# Side-chain replacements in an antibody Fv modeled against PqqD

The target is coenzyme PQQ synthesis protein D (PqqD) from Geodermatophilaceae: MTTGPVLPVGFRLGAETVPDPVAGSVRLGWRRLGLDAAQATTWDLAHGLLDDDPARSGELLIERAAAAGVPDPAAVVAALVERSLLVQVPPAGPALLATAAGLRARPLLLGLGVGEDGTTSVLGLPGWPVLELPPPVVTRWEDTAVSPDLRTAAELAVLRAWDLAHPDATDPDAAPTPTDDQVLAELSGIVADLSALITRHCGYLDLADPGA

The starting Fv, with chains VH and VL, is: VH: QVQLQQSDAELVKPGASVKISCKASGYDLKYTKLHWVKQKPEQGLEWIGYIFALLDETKYNEKFKGKATLTADKSSSTAYMQLNSLTSEDSAVYFCKMDKPEYWGQGTTLTVSS VL: DIVMTQSQKFMSTSLGNRVSVTCKASQNIGKKLAWFQQKPGQSPKTLIYSATKRYSGVPDRFTGSGSGTDFTLTINNVQSEDLAEYFCQQDYSTSLTFGGGTKLEIK

Predicted starting complex, target first:
Amino acid sequence: MTTGPVLPVGFRLGAETVPDPVAGSVRLGWRRLGLDAAQATTWDLAHGLLDDDPARSGELLIERAAAAGVPDPAAVVAALVERSLLVQVPPAGPALLATAAGLRARPLLLGLGVGEDGTTSVLGLPGWPVLELPPPVVTRWEDTAVSPDLRTAAELAVLRAWDLAHPDATDPDAAPTPTDDQVLAELSGIVADLSALITRHCGYLDLADPGA
Amino acid sequence: QVQLQQSDAELVKPGASVKISCKASGYDLKYTKLHWVKQKPEQGLEWIGYIFALLDETKYNEKFKGKATLTADKSSSTAYMQLNSLTSEDSAVYFCKMDKPEYWGQGTTLTVSS
Amino acid sequence: DIVMTQSQKFMSTSLGNRVSVTCKASQNIGKKLAWFQQKPGQSPKTLIYSATKRYSGVPDRFTGSGSGTDFTLTINNVQSEDLAEYFCQQDYSTSLTFGGGTKLEIK
Repeated sequence: MTTGPVLPVGFRLGAETVPDPVAGSVRLGWRRLGLDAAQATTWDLAHGLLDDDPARSGELLIERAAAAGVPDPAAVVAALVERSLLVQVPPAGPALLATAAGLRARPLLLGLGVGEDGTTSVLGLPGWPVLELPPPVVTRWEDTAVSPDLRTAAELAVLRAWDLAHPDATDPDAAPTPTDDQVLAELSGIVADLSALITRHCGYLDLADPGA
Repeated sequence: QVQLQQSDAELVKPGASVKISCKASGYDLKYTKLHWVKQKPEQGLEWIGYIFALLDETKYNEKFKGKATLTADKSSSTAYMQLNSLTSEDSAVYFCKMDKPEYWGQGTTLTVSS
Repeated sequence: DIVMTQSQKFMSTSLGNRVSVTCKASQNIGKKLAWFQQKPGQSPKTLIYSATKRYSGVPDRFTGSGSGTDFTLTINNVQSEDLAEYFCQQDYSTSLTFGGGTKLEIK
């Protein structure tokens, strides 16, 4: 069985010297959490590389943290998971549904319109394009931006797929009721797309309930 | 079969508030927009607004902003409409409805009388 | 807002006749139009959706036609149970609007 990716959670605020020195600080829901040097380095490395195998995400993180000089990197990863600053995303099943319900995604880039060849959407800041994405990836990104959590984003994607298949919106014989299998299929795609966006710093994960 | 069951008729005094319910069975109401509609005797149907509970999204007819408040309880598949500061002009039959799938509630008669 | 106009408020006919109820939208709404039947003391019931498609269980004598701004509900071979008020509704916008209704009387 494959494992799902290990992903960073929270919005990075950087190093601080006031009131007390910390190597990094992360906003997690309503909380602001300080990180020591080992934790900050490991948390940053959890953003991964674009060619990473998601099933090896945790293994690669430990290897990279070790190479960066982090002592006992497995213990640092475990501590970050316990603090909800890293999440081990289940690859499938009810555990994935539960994990997705506790997380939301936040975009960090704006839509800049259609690319030169008309086949992609451009994301970035005004005057600074950053990346081009296929339309299905942009749709998932948009769904996560409006959704209170990733499970809801997947349910919205199922409803959108139903609408496209049923252009007569009031058809009495067709009712859009997302099944768990349909939601899980969409979540698998959402996690893959978000992993790539997180690596490129185009979005971040947060707690769905900011007081949790 | 999908069914929308509304709460019983209400007789209330001017100035009061009322909360009308609409319970969906056979379909989870959070997956569609649930609309509310007003009908006075000898008059047409007037759209009040909708709630899309999946996203906690509401939209109101400008005429009813401040008069009506739409909420939902996703766990019980029940939508609510609260009407405030009632006057005789609020006496009507109120319907909930879905467009997708297309169903109407049975209506709730509100009588505002001193 | 999209205004839906039913210019005929009342119509009178005999059993077996054909009647046509009209509805005009203030802008092009494609085929995003439904027709409802409402009998006294009852909630509306859907007859036609997407301008031309009959709702499940609706007799073949009810037909819808039109697109854009001009729509028609035709009742062939009018029956006594067709005594009702008929409303159009657009769902082109998320803000629904309804026609004023047409009351059908049977002589």

The site comprises a helical surface of the target, including T152, E155, L156, L159, W162 and D163, and an acidic, proline-rich loop from D168 to P178. Residues labeled VH or VL belong to the binder, and numbering is sequential along each chain. All structures and changes in binding are computed, not measured. Each mutant is compared with the parent sequence, the best design up to that point.

## VH Y27->V/Y31->H

VH Y27 rests on target A175 and P176 and hydrogen-bonds to the P176 backbone. VH Y31 hydrogen-bonds to target E155 and lies against L159 and P178. Upon the double replacement, the complex is predicted to form far less readily, and the parent is kept. No reliable pose emerges. The shorter side chains may fail to reach the tyrosines' partners, though their effects cannot be separated.

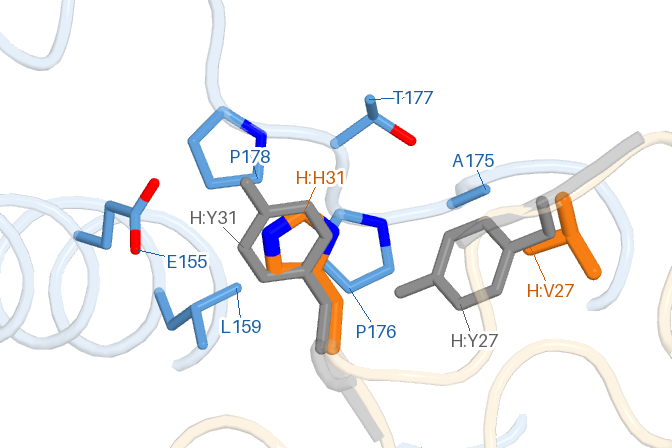
VH Y27->V/Y31->H overlaid on the parent pose near target E155, L159 and A175 to P178, with old side chains gray, new ones orange and target residues blue. Throughout, dashed lines are the polar contacts of just the one model drawn; the text goes by what most predictions agree on, which may be fewer bonds.

## VH F52->Y

VH F52 grazes target L159. Adding a hydroxyl to this ring should make binding much weaker, so phenylalanine stays. The mutant has no dependable pose. A polar group may be poorly accommodated beside the leucine.

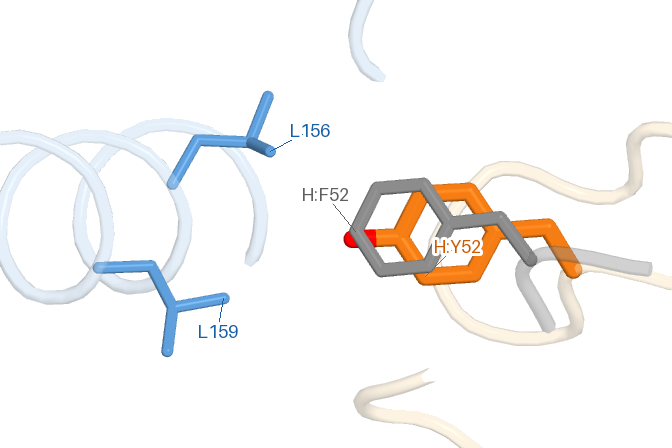
VH F52->Y with target L156 and L159.

## VH L55->G/VL Y55->H

VH L55 lightly touches target V146, S147, P148, T152 and L156, while VL Y55 lies against target P172. For this mutant, we would expect binding far weaker than the parent's, and it is dropped. Its placement is uncertain. Both replacements remove nonpolar surface, and glycine adds backbone flexibility, so either could be responsible.

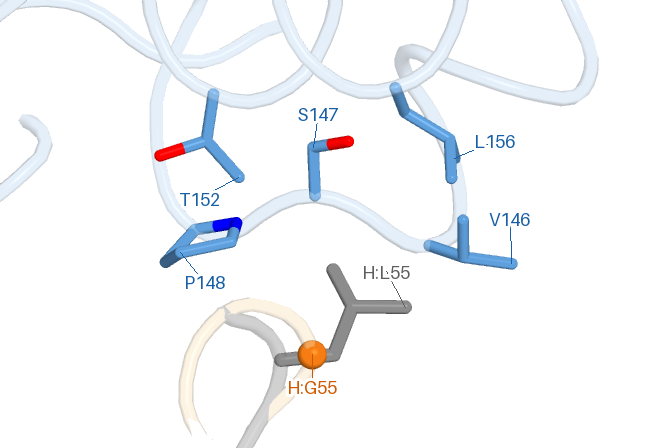
VH L55->G overlaid on the parent pose, with target V146, S147, P148, T152 and L156.

## VH K30->N

VH K30 makes only glancing contact with target E155. The modeling suggests that asparagine here greatly loosens binding, and lysine is retained. No convincing pose is found. So slight a contact hardly explains the result, although positive charge near E155 may matter.

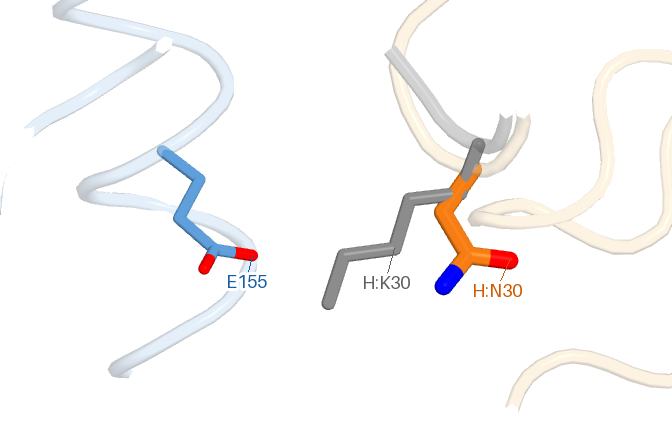
VH K30->N overlaid on the parent pose, with target E155.

## VH Y27->R/VL Y49->R

VH Y27 contacts target A175 and P176, and the framework residue VL Y49 lies along target T170, D171 and P172. With both replaced by arginine, the predicted hold on the target tightens, and this mutant becomes the parent.

VH R27 keeps the A175 contact and the hydrogen bond to the P176 backbone, but no longer packs against that proline. VL R49 hydrogen-bonds to the backbone of target A169, and VL S56 gains a backbone-to-backbone hydrogen bond with target T170. Positive charge plausibly suits this acidic loop, but the comparison cannot credit either arginine alone.

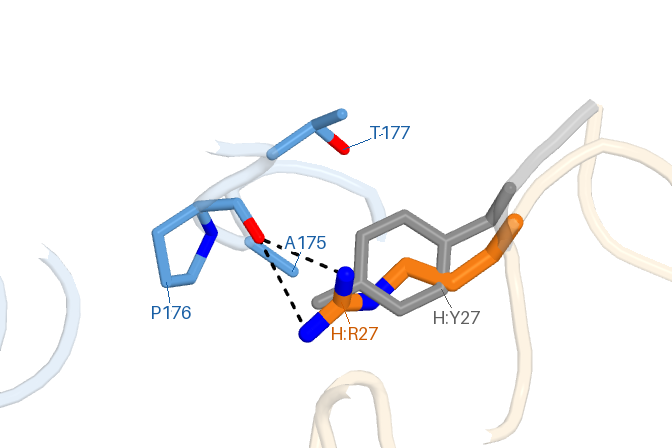
VH Y27->R with target A175, P176 and T177.

## VH D56->R/P101->F

VH D56 has no persistent target contact, whereas VH P101 sits against target P172 and A175. Upon these replacements, the complex is expected to form much less readily, and the parent stands. The model cannot place the mutant reliably. Losing proline may reshape CDR-H3, although the charge reversal could also contribute.

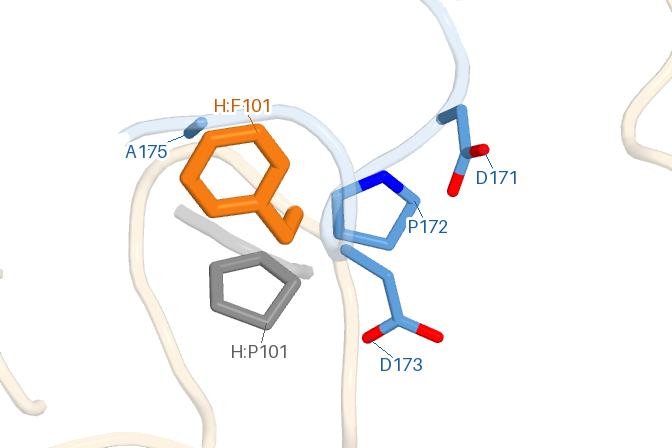
VH P101->F with target D171, P172, D173 and A175.

## VH P101->M/VL R49->V

VH P101 touches target P172 and A175, and VL R49 bonds to the target A169 backbone. Introducing methionine and valine should make binding far weaker, so neither is kept. VH M101 retains P172 but loses A175, and VL V49 only brushes A169 and T170. Valine's side chain cannot hydrogen-bond and methionine lacks proline's rigidity, so both may contribute.

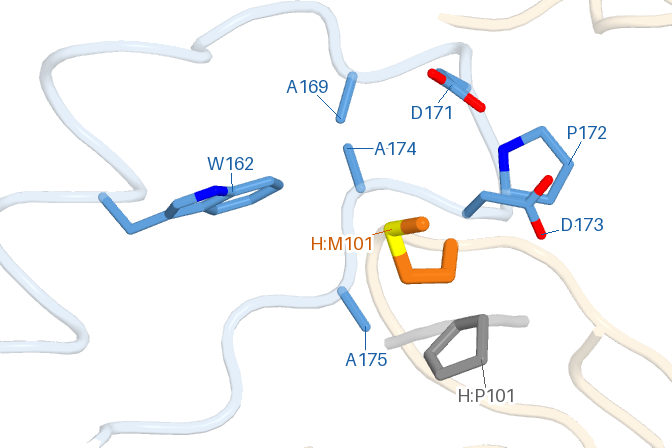
VH P101->M with target W162, A169 and D171 to A175.

## VL R49->W

This replacement exchanges the arginine bonded to the target A169 backbone for a large aromatic residue. We would expect binding weaker than the parent's, and arginine stays. VL W49 lies against target D168, A169 and T170, but the A169 hydrogen bond is lost, as is the one between VL S56 and target T170. The latter is also absent with the original tyrosine, suggesting that a bulky ring here hinders that backbone pairing.

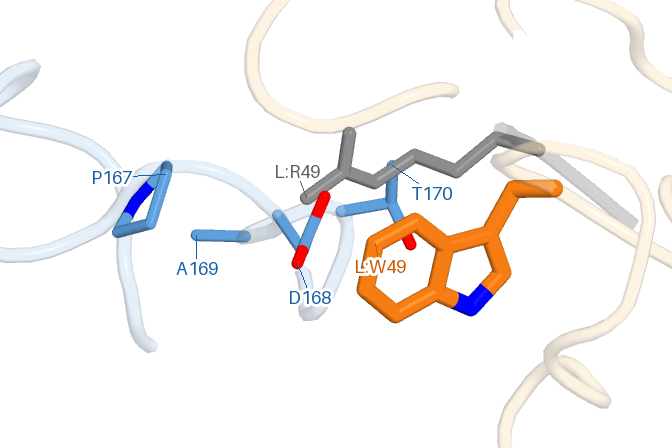
VL R49->W with target P167 to T170.

## VL R49->L/K53->E

VL R49 bonds to the target A169 backbone, and VL K53 forms a salt bridge with target D168. The modeled complex suggests that the pair leaves binding about unchanged, and the parent is retained. VL L49 rests on target T170, while VL E53 puts a like charge beside D168. The contacts do not explain this tolerance. The lost interactions may contribute little, or one replacement may offset the other.

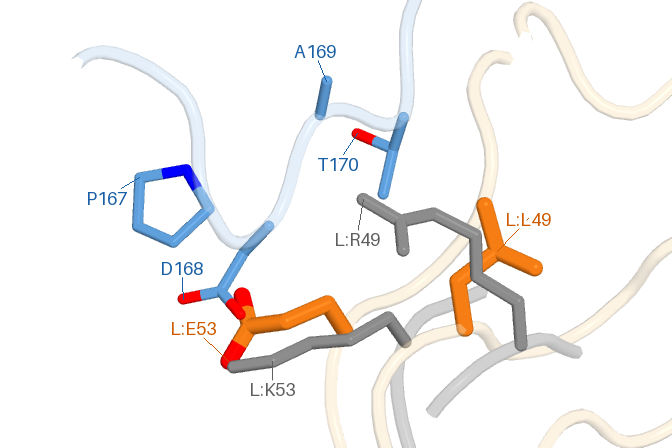
VL R49->L/K53->E with target P167 to T170.

## VH R27->Y

VH R27 touches target A175 and hydrogen-bonds to the P176 backbone. With tyrosine restored, the computed hold on the target tightens, and this mutant becomes the parent.

VH Y27 keeps both interactions and again packs against P176, probably because a flat ring suits a proline surface. Elsewhere, VH K30 gains a salt bridge with target E155, and VH K100 settles against target W162 and A175. VL R49 loses its A169 hydrogen bond, while VH P101 and VL K53 stop packing on target P172 and D168, respectively. The earlier gain from the two arginines therefore appears to come from VL R49.

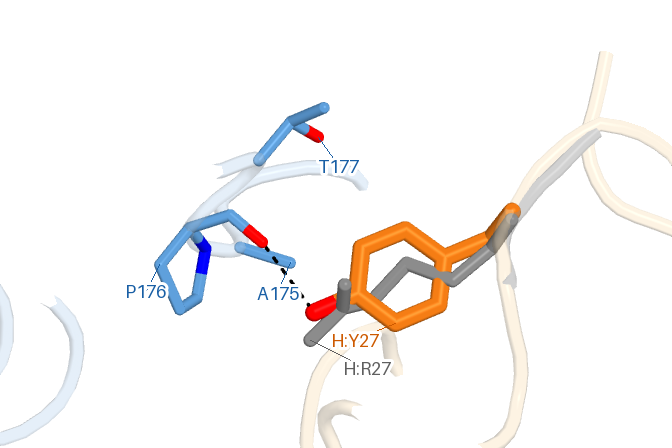
VH R27->Y with target A175, P176 and T177.

## VH L55->R/E102->F

VH L55 now lies against target L156. VH E102 touches target P172 and shares a backbone-to-backbone hydrogen bond with it. Upon both replacements, the complex is predicted to form far less readily, and the mutant is discarded. No trustworthy pose results. Arginine may suit the nonpolar contact poorly, or phenylalanine may disturb the CDR-H3 backbone.

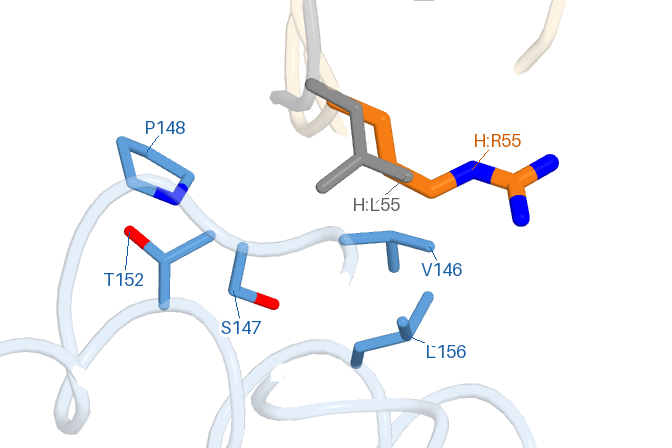
VH L55->R overlaid on the parent pose, with target V146, S147, P148, T152 and L156.

## VH Y27->N/K30->H

VH Y27 contacts target A175 and P176, and VH K30 pairs with target E155. Installing asparagine and histidine should make binding much weaker, so the parent is unchanged. VH N27 hydrogen-bonds to target T177 instead, VH H30 has no lasting contact, and VH E102 loses its backbone bond to target P172. Loss of both ring packing and the salt bridge probably outweighs the new interactions.

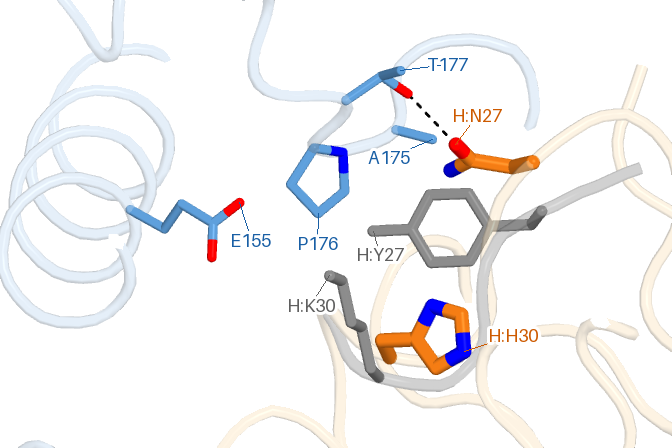
VH Y27->N/K30->H with target E155, A175, P176 and T177.

## VH L55->F/Y103->W

VH L55 contacts target L156, and VH Y103 lies against target D173 and hydrogen-bonds to it. For this mutant, we would expect binding far weaker than the parent's, and it is set aside. Its pose is unresolved. The larger side chains may crowd the interface, and tryptophan lacks the tyrosine hydroxyl.

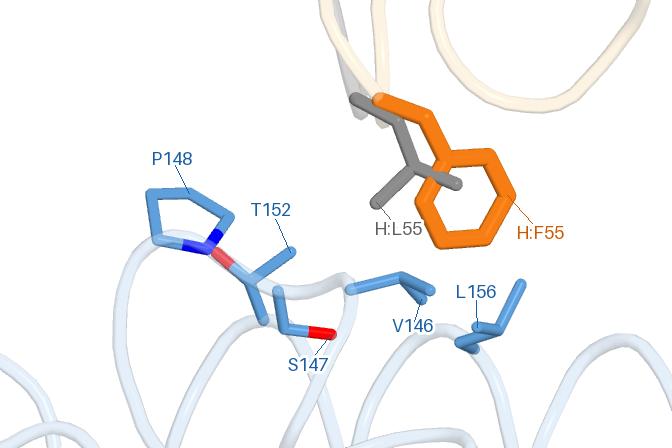
VH L55->F overlaid on the parent pose, with target V146, S147, P148, T152 and L156.

## VH L54->I/P101->V

VH L54 rests on target T152 and E155, and VH P101 on target D173 and A175. The modeled complex suggests that these replacements loosen binding sharply, and neither is carried forward. VH I54 adds a contact with target L156, and VH V101 trades D173 for P172. VL R49 and VL S50 gain hydrogen bonds to the target loop, but the VH K30 salt bridge and the packing of VH K100 on target W162 and A175 disappear. Either replacement could be shifting the fit.

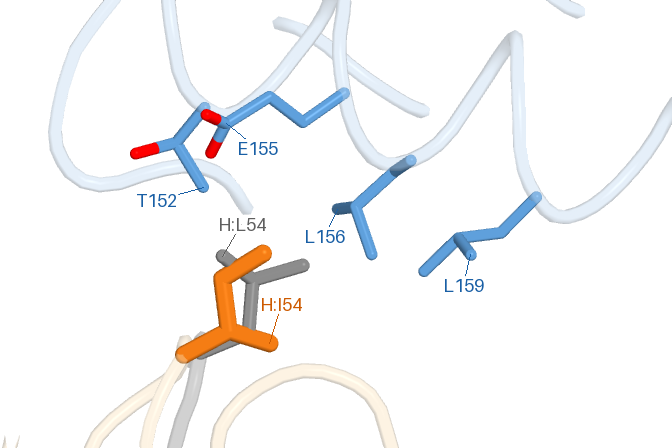
VH L54->I with target T152, E155, L156 and L159.

## VH P101->W

Here VH P101, which touches target D173 and A175, is replaced alone. With tryptophan, the predicted hold on the target loosens greatly, and proline is kept. VH W101 spreads across target W162, A169 to P172, and A175, yet VH Y27 loses its contacts with A175 and P176. The large ring seems to displace the target loop. Every mutant lacking this proline fares much worse, suggesting that its compact, rigid shape matters more than added contact area.

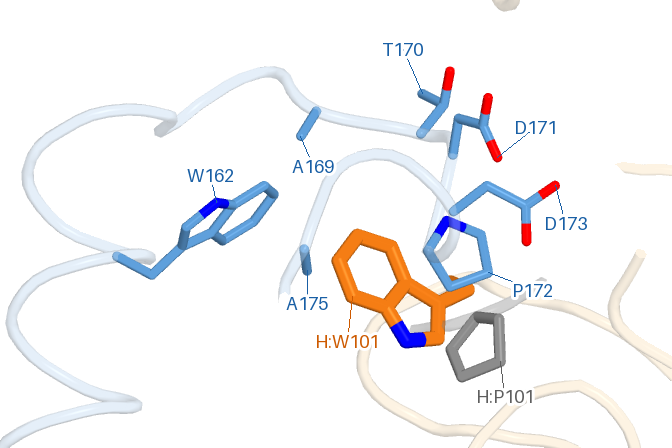
VH P101->W with target W162, A169 to D173, and A175.

## Final design and what the target favors

The best design overall is the mutant obtained by VH R27->Y: VH: QVQLQQSDAELVKPGASVKISCKASGYDLKYTKLHWVKQKPEQGLEWIGYIFALLDETKYNEKFKGKATLTADKSSSTAYMQLNSLTSEDSAVYFCKMDKPEYWGQGTTLTVSS VL: DIVMTQSQKFMSTSLGNRVSVTCKASQNIGKKLAWFQQKPGQSPKTLIRSATKRYSGVPDRFTGSGSGTDFTLTINNVQSEDLAEYFCQQDYSTSLTFGGGTKLEIK

It differs from the start only by VL Y49->R, yet has a confidently modeled interface and far stronger predicted binding. VL R49 has no steady target contact in this model, so its benefit may be indirect, through charge or through room for the target loop.

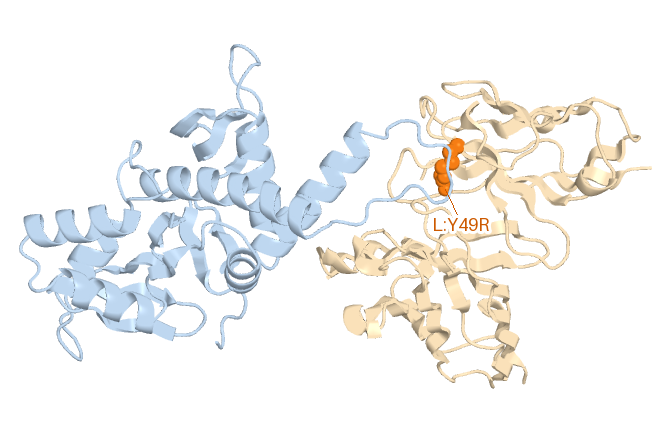
The final complex, with the target pale blue, the binder pale orange and the side chain that differs from the start as orange spheres.

On the helical surface, the predictions favor nonpolar VH F52, L54 and L55 against target L159, T152 and L156, respectively. Target E155 takes a positive charge from VH K30 and a hydrogen bond from VH Y31, while VH K100 pairs with target D163 and lies against W162.

Along the target loop, they favor tyrosine at VH 27 against P176, proline at VH 101 beside A175, and VH Y103 bonded to D173. VL Y55 covers T170 and P172, and the backbones of VL S56 and VH E102 bond to those residues, respectively. Arginine is preferred to an aromatic ring at VL 49, although leucine there is tolerated together with VL E53.

The clearest replacements to avoid, each modeled alone, are a hydroxyl on VH F52, asparagine at VH 30, and tryptophan at VH 101 or VL 49. Support for VH Y31, L54, L55, E102, Y103 and VL Y55 rests on their contacts and on paired replacements, and VH K100 and VL S56 are never varied.